# Side-chain changes in a minibinder against pyridoxamine 5'-phosphate oxidase

The target was pyridoxamine 5'-phosphate oxidase from the Terrabacteria group.

Target sequence: MGGRSNYSQGELNESDLHPDPSTQLQRWIDAAIAANLPEPLAAALATADAGGAPSVRMVLIRGIGSDGIRFYTNHESRKGRDLAANPRAAISTWWPGLERQVRCSGPVRRLTPVESADYFASRPRESQLGARASRQGEPIAARADLEAALAAESAAHPVDAPVPLPDFWGGYLITPDRWEFWQGRPNRLHDRFEYLPHAGSWEIRRLQP

Starting binder sequence: GVYLTEKEREAIERLLKFIERQAEKYDDVSEEDVKKAYQLVEEFVEEYAGSEDFEEKFEDLISEIRNILLN

Co-folded model of the target and the binder:
């Protein structure tokens, strides 16, 4: 008695992979949405300071294109300070219900104020005011003080006028120069594929599990 | 009347739950975009319920919903 091929629907073969890894990531996120997995756009973001000390936290992916992956945050946070000193990052995603991981890494740039303003302007007004009211990662005495800060921002910005993008808030673009797609399989013989830049496109190689 | 198979209904329900969670949990998801997302699901059901094209077109719907809500 022994089970075989319990994960036939979980295979990842060379023919399944899109030549563009950002498109492949989009497909896997959409599969996670279709499966109703919690937090399909959550990713661990790893950064390091100038001395190489690592730091990691969860972020939400807020844009995927051929130029890379976007997220938006406070530039004065630990991740923002790391990226100012050491402009490279790694991302890891995990969808346990599909037994899938994506990893990628590469250079990071801050989005320009124009690029960040477009995204900021698309957010609901309360979210814009909240981004202005909060100093991410800094201590505050009580939630009531945070609510008071939000009320002050609301009072300072009339409802009929645009809410300005704060200097300390904006987006980042990670432009990965390597990707790995990982599909869990029985007997620890997982399907693993690496994308590396090649001739203006991507070379895909299967890796040993 | 619109008739969804059981598999189709479950798929639609999962997508509606995703939209609801984005609307409830994240302050960067606008009410306008949530309405657009629900409308797209409603129109999709009217056009593709019971259709042999449901699965293929459902993939397109998910991608469009993600783009509206999270791009």
């Amino acid at each position: 008695m022994g089970g075989r091929s319990n994960y036939s629907q979980g295979e990842l073969n060379e023919s399944d992979l899109h030549p563009d890894p950002s498109t492949q990531l989009q497909r896997w996120i959409d599969a996670a949405i279709a499966a109703n997995l919690p937090e399909p756009l959550a990713a661990a973001l790893a950064t390091a300071d100038a001395g190489g000390a690592p730091s990691v936290r969860m972020v939400l992916i807020r844009g995927i294109g051929s130029d890379g992956i976007r997220f938006y945050t406070n530039h004065e946070s630990r991740k923002g300070r790391d990226l100012a000193a050491n402009p490279r990052a790694a991302i890891s995603t995990w969808w346990p219900g599909l037994e899938r991981q994506v990893r990628c890494s590469g250079p990071v740039r801050r989005l320009t104020p124009v690029e960040s303003a477009d995204y900021f302007a698309s957010r609901p007004r309360e979210s814009q005011l909240g981004a202005r009211a909060s100093r991410q990662g800094e201590p505050i005495a009580a939630r009531a003080d945070l609510e008071a800060a939000l009320a002050a921002e609301s009072a300072a910005h009339p409802v009929d006028a645009p809410v300005p993008l704060p200097d300390f808030w904006g987006g980042y673009l990670i432009t990965p120069d390597r990707w790995e797609f990982w599909q869990g399989r029985p007997n620890r013989l997982h399907d693993r594929f690496e994308y590396l830049p090649h001739a203006g496109s991507w070379e895909i190689r299967r890796l040993q599990p | 009347g619109v008739y969804l198979t059981e598999k189709e209904r479950e798929a639609i329900e999962r997508l509606l739950k995703f939209i609801e969670r984005q609307a409830e949990k994240y302050d960067d998801v606008s009410e306008e975009d949530v309405k657009k997302a629900y409308q797209l699901v409603e129109e999709f059901v009217e056009e593709y319920a019971g259709s042999e094209d449901f699965e293929e077109k459902f993939e397109d719907l998910i991608s469009e919903i993600r783009n509206i809500l999270l791009n």

All structures and binding effects described here were predicted by computation, not measured in experiments.

## The binder's helices and the loop after helix 1

The first mutant combined R21Q and I62L, and it underperformed in silico against the starting design, which served as the initial reference. The binder's Arg21, in helix 1, had hydrogen-bonded to target Asn36 and the backbone of target Leu37, whereas the shorter glutamine only grazed Asn36. In helix 3, Leu62 kept isoleucine's contacts with target Asp30, Ile33 and Ala34, making the lost hydrogen bonds the likelier cause.

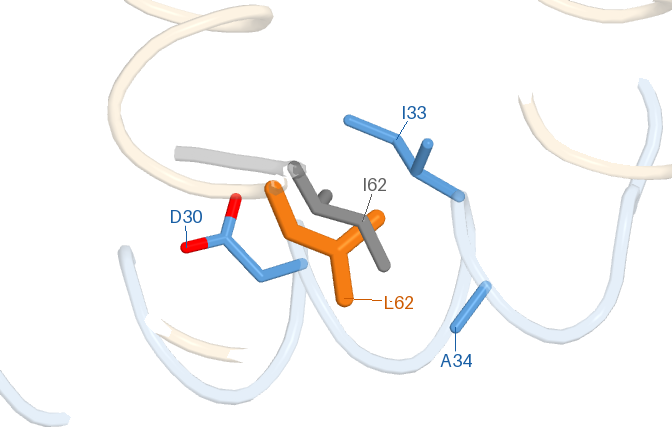
The I62L change, with the old side chain in gray, the new one in orange, and target Asp30, Ile33 and Ala34 in blue. Dashes in these pictures mark polar contacts in a single prediction; the description keeps to bonds found in a majority of the models.

With Y26F and L70G, the modelled interaction became weaker. Lacking the tyrosine hydroxyl, the binder's loop residue Phe26 still lay against target Glu39 and Leu60 but could not hydrogen-bond to the glutamate. Gly70, in helix 3, traded leucine's contact with target Leu41 for a backbone hydrogen bond to target Arg62. Either loss could have mattered.

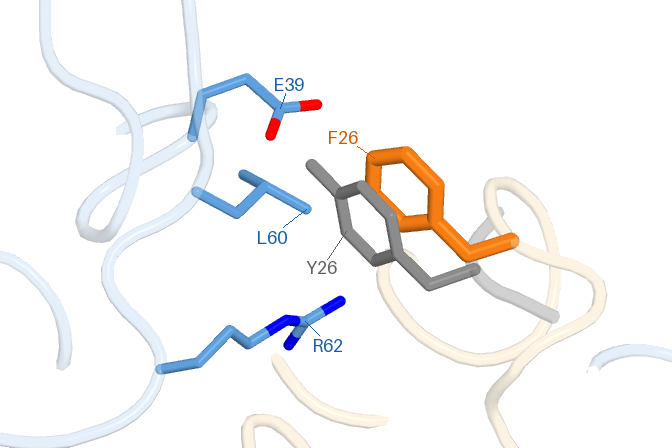
The Y26F change beside target Glu39, Leu60 and Arg62.

Pairing F18R with N71H made the modelled interaction far weaker. The binder's Phe18 had rested on target Ile33 and Pro40, while its terminal Asn71 had only brushed target Arg62, Gly63 and Ile64. The mutant could not be placed reliably, so its contacts were unknown, but a charged arginine probably suited the nonpolar patch under Phe18 poorly.

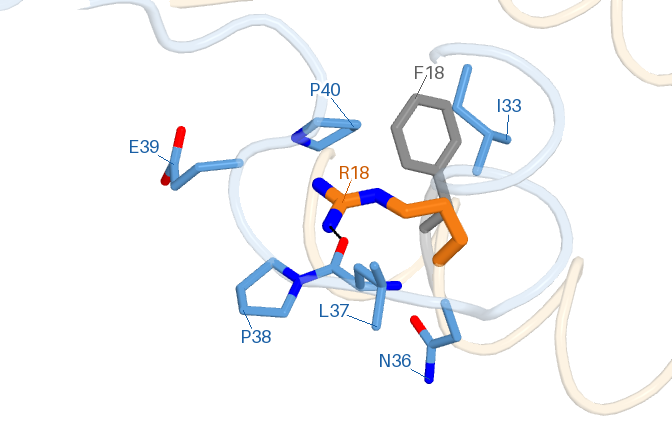
The F18R change with target Ile33 and the loop from Asn36 to Pro40.

The mutant carrying I62V and L70F outperformed the reference in silico. The binder's smaller Val62 stayed against target Asp30 and Ile33 but no longer reached Ala34. Phe70 retained the contact with target Leu41 and extended to target Arg62, plausibly because a ring offers a broader surface than leucine. The contributions could not be separated, and both changes were carried into the new reference.

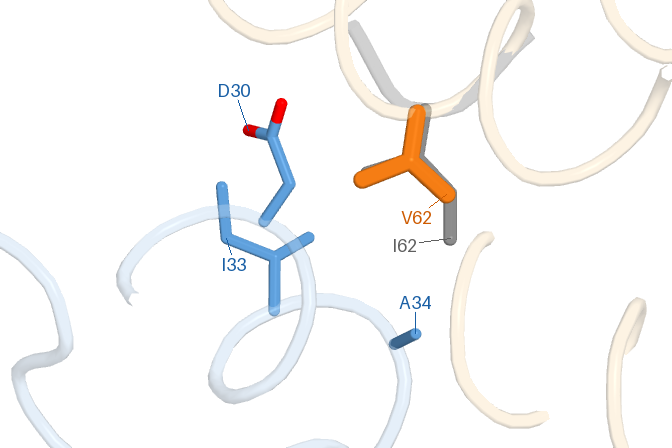
The I62V change next to target Asp30, Ile33 and Ala34.

F18Y and D28S came next, and the mutant underperformed by a wide margin in silico. The binder's Asp28 had formed a salt bridge with target Arg62 and hydrogen bonds with target Tyr119 and Arg123, the latter through backbone. No dependable complex emerged for the mutant. Serine removed the charge needed for that bridge, and the Tyr18 hydroxyl may have been hard to accommodate near target Ile33 and Pro40.

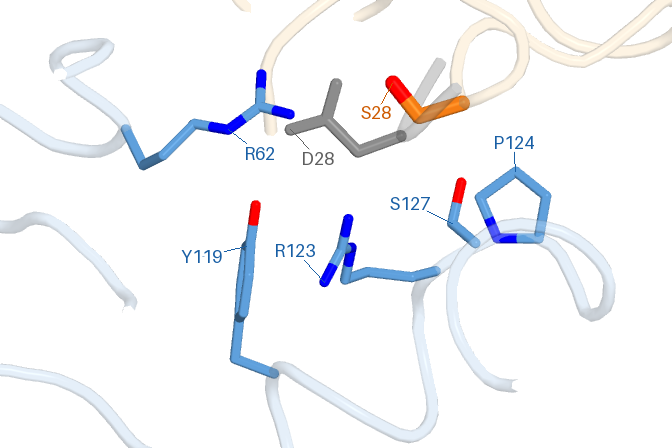
The D28S change among target Arg62, Tyr119, Arg123, Pro124 and Ser127.

## Around the faces of helices 1 and 3

When E20K and D60K were introduced, the modelled interaction grew stronger. Neither binder position, in helices 1 and 3 respectively, touched the target consistently before or after. Binder Lys25 lost some packing against target Glu39 while keeping its salt bridge, so the contacts did not explain the gain. Replacing two acids with lysines may have improved longer-range electrostatics, and this mutant became the reference.

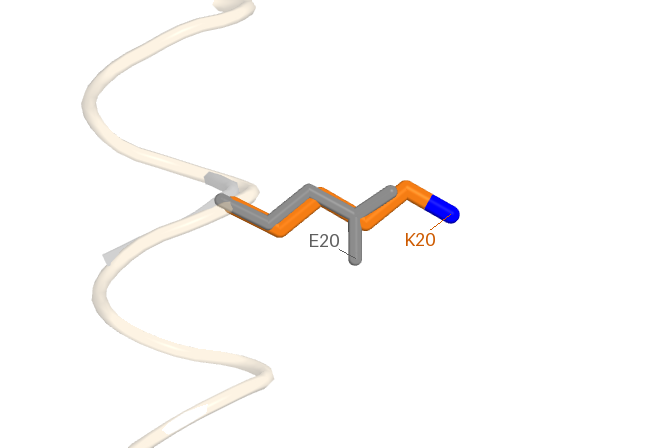
The E20K change, with no target residue near enough to be drawn.

Combining F18I with K25Y left the modelled interaction much weaker. The binder's Ile18 touched target Ile33, Ala34 and Asn36 but missed Pro40, which the phenyl ring had reached. Tyr25 gave up lysine's salt bridge to target Glu39 and found no lasting partner. Neighbouring binder loop residues also lost packing against target Leu60, Pro124 and Ser127, suggesting that the loop as a whole had loosened.

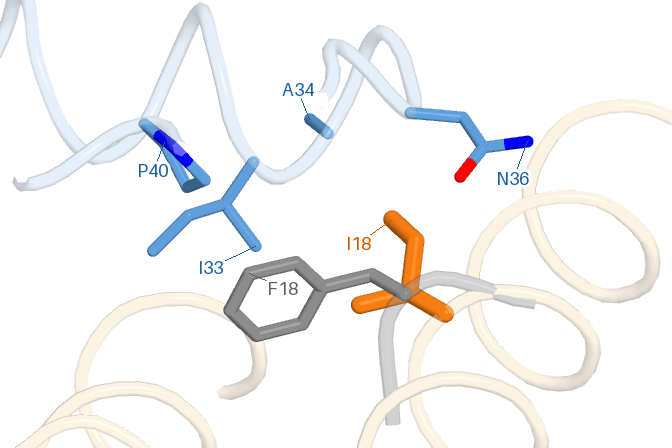
The F18I change alongside target Ile33, Ala34, Asn36 and Pro40.

The K7E and E55P mutant performed about as well as the reference in silico and was not carried forward. Neither binder position engaged the target persistently with either side chain. Proline often disrupts a helix, but it was apparently tolerated at this point in helix 3.

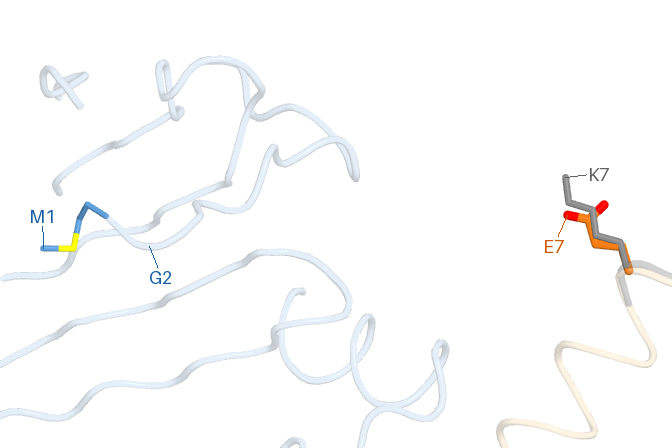
The K7E change, shown with target Met1 and Gly2.

K7V together with R66Y weakened the modelled interaction sharply. The binder's Arg66, in helix 3, had lain along target Gln26 and Ile33 and formed a salt bridge with Asp30. The mutant yielded no trustworthy binding geometry. Because position 7 had made no lasting contact and had tolerated glutamate, suspicion fell on Tyr66, which could not supply arginine's charge or flexibility.

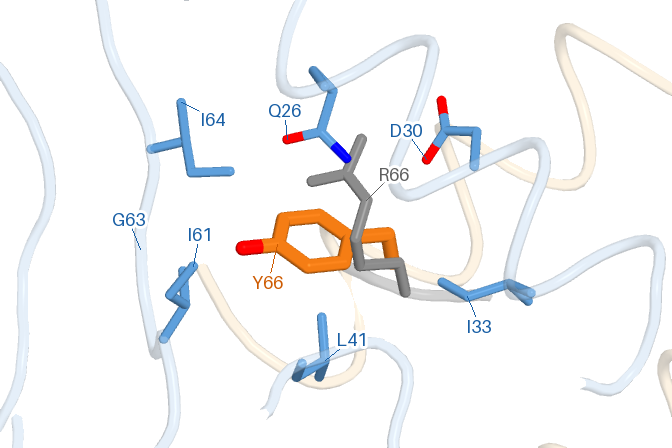
The R66Y change amid target residues including Gln26, Asp30, Ile33 and Leu41.

## The binder's C-terminal region and the loop at Asp27

A mutant with E31K and N71F outperformed the reference in silico and took its place. Binder position 31, in helix 2, had no regular partner on the target in either form. Asn71 had only skimmed the surface, whereas Phe71 settled against target Leu41, Ile61, Arg62, Gly63 and Ile64. Covering this largely nonpolar patch probably drove the gain, although Lys31 may have contributed. Elsewhere, binder Tyr26 lost its contacts with target Glu39 and Leu60.

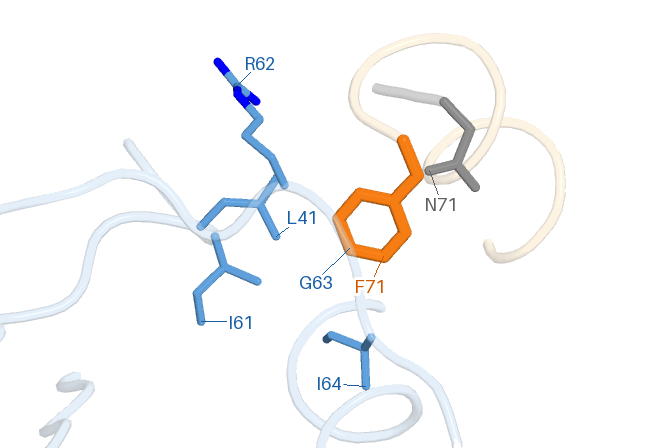
The N71F change with target Leu41, Ile61, Arg62, Gly63 and Ile64.

After D27S and F70E, the modelled interaction was far weaker. The binder's Asp27 had made a backbone hydrogen bond to target Ser127, while serine made only glancing contact there. Glu70 still met target Leu41, but it put a carboxylate beside a hydrophobic side chain, where shedding water is probably costly. The adjacent binder Phe71 also slipped away from target Ile61 and Ile64.

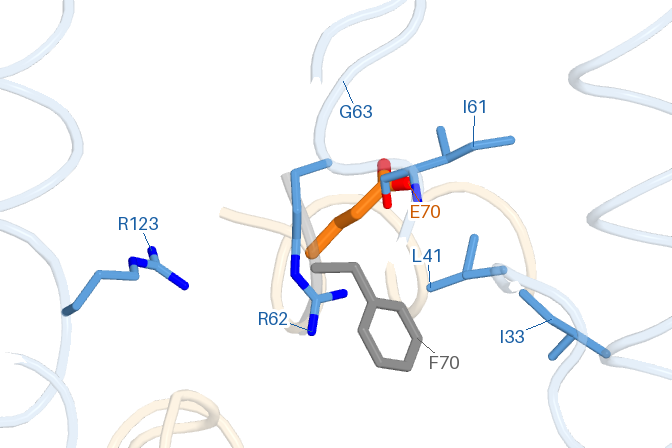
The F70E change near target Ile33, Leu41, Ile61, Arg62, Gly63 and Arg123.

The mutant bearing K17T and F71V underperformed heavily in silico. In helix 1, Thr17 made fuller contact with target Asn36 than lysine had, although binder Arg21 lost its hydrogen bond to the backbone of target Leu37. Val71 left the patch that phenylalanine had covered and merely grazed target Tyr119. Valine was probably too small to replace the ring.

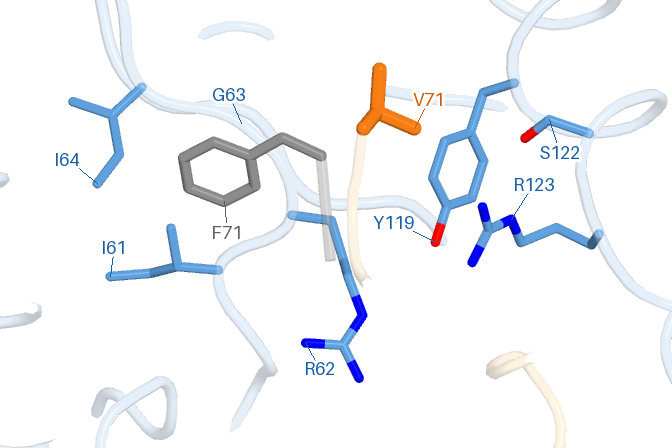
The F71V change with the target stretch from Ile61 to Ile64, plus Tyr119, Ser122 and Arg123.

S63A and F71I gave a weaker modelled interaction. Binder position 63 remained in faint contact with target Asp30. Ile71, however, lost the ring's packing and only brushed target Arg62, Tyr119, Ser122 and Arg123. As with valine, hydrophobicity alone seemed insufficient, pointing to a need for phenylalanine's size or flat shape.

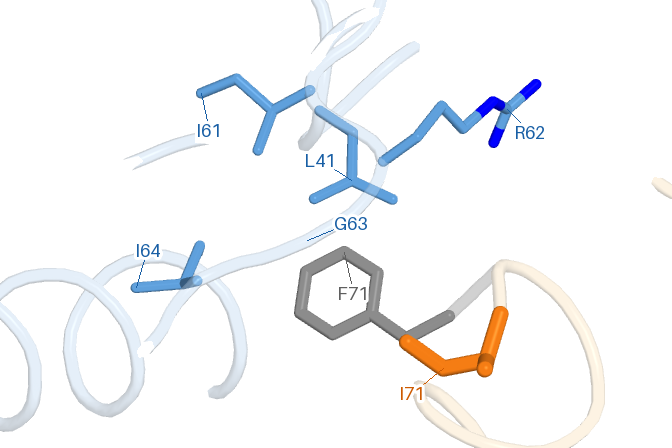
The F71I change beside target Leu41 and the stretch from Ile61 to Ile64.

D27S was then paired with L69V, and this mutant greatly underperformed in silico. Binder Ser27 again lacked the backbone hydrogen bond to target Ser127, and Val69 lost leucine's light touch on target Arg123. New contacts from binder Phe70 to target Leu60 and Arg62 evidently did not compensate. Both mutants containing D27S fared badly, which implicated that change without isolating it.

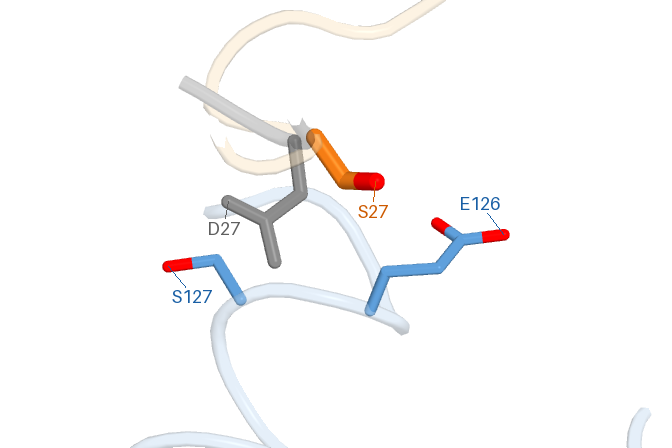
The D27S change next to target Glu126 and Ser127.

With V2G and F71N, the modelled interaction became much weaker. Binder position 2 made no persistent contact either way, while the restored Asn71 only skimmed target Arg62, Gly63, Ser122 and Arg123. Binder Lys31 was still present, which supported the inference that Phe71 had supplied the earlier gain, though an effect of Gly2 could not be excluded.

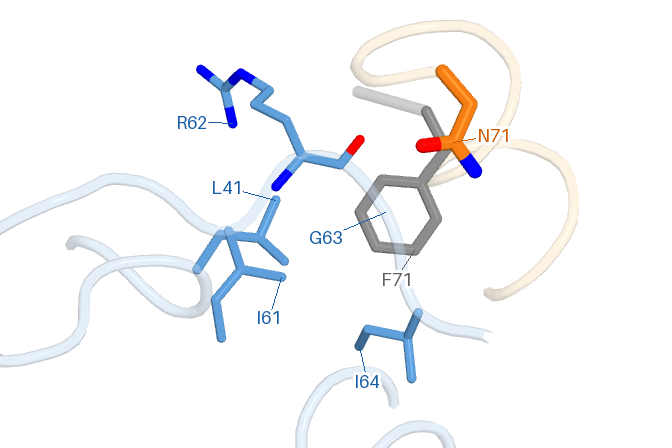
The F71N change alongside target Leu41, Ile61, Arg62, Gly63 and Ile64.

The F18L and R66K mutant underperformed severely in silico. In the reference, binder Phe18 had contacted target Ile33, Asn36 and Pro40, and binder Arg66 had lain across target Gln26, Asp30 and Ile33 while salt-bridging the aspartate. The mutant's placement was too uncertain to assign contacts. Leucine preserved hydrophobicity and lysine preserved charge, so shape or hydrogen-bonding geometry probably mattered at one or both sites.

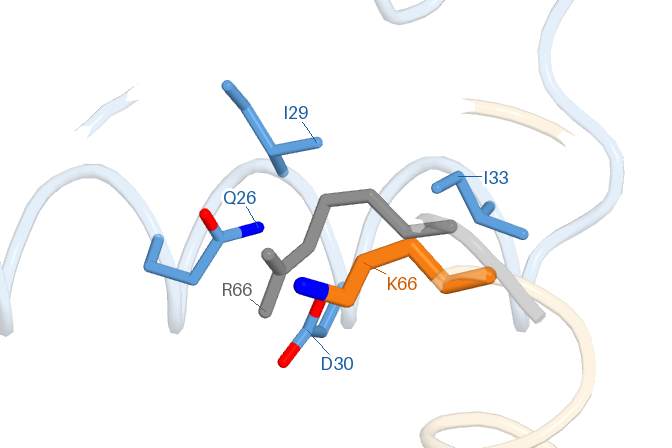
The R66K change with target Gln26, Ile29, Asp30 and Ile33.

## The whole interface

The best design carried E20K, E31K, D60K, I62V, L70F and N71F. It far outperformed the starting design in silico, and its interface was predicted with confidence.

Final binder sequence: GVYLTEKEREAIERLLKFIKRQAEKYDDVSKEDVKKAYQLVEEFVEEYAGSEDFEEKFEKLVSEIRNILFF

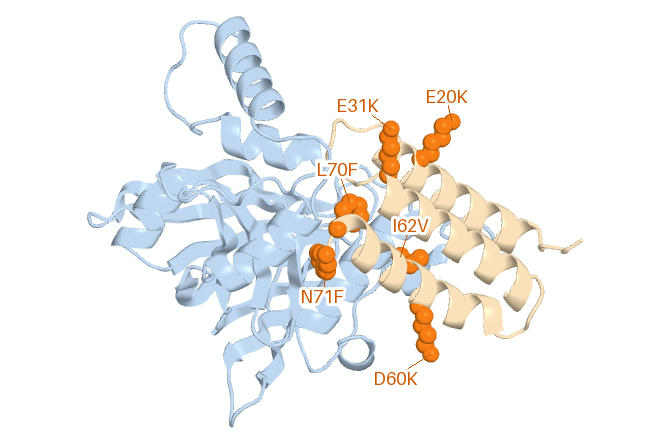
The final complex, with the target in pale blue, the binder in pale orange and the side chains that differ from the start as orange spheres.

The predictions favored a binder that laid aromatic rings on the target's nonpolar patches: Phe18 on Ile33 and Pro40, Phe70 on Leu41, and Phe71 across Leu41 and the stretch from Ile61 to Ile64. A compact hydrophobic valine sufficed at binder position 62.

Around these, the favored polar contacts ran from binder Arg66 to target Asp30, Lys25 to target Glu39, Arg21 to target Asn36 and Leu37, Arg14 to the backbone of target Ala34, and Asp27, by a backbone hydrogen bond, to target Ser127. Lysines in place of acids at binder positions 20, 31 and 60 accompanied gains without making steady contacts.

Because the changes came in pairs, the cautions remained inferences. The predictions argued against replacing the binder's Phe18 or Arg66, even conservatively, shortening Arg21, or removing the charges at positions 25, 27 and 28. They also disfavored glycine or glutamate at position 70, and small or branched side chains in place of the ring at position 71.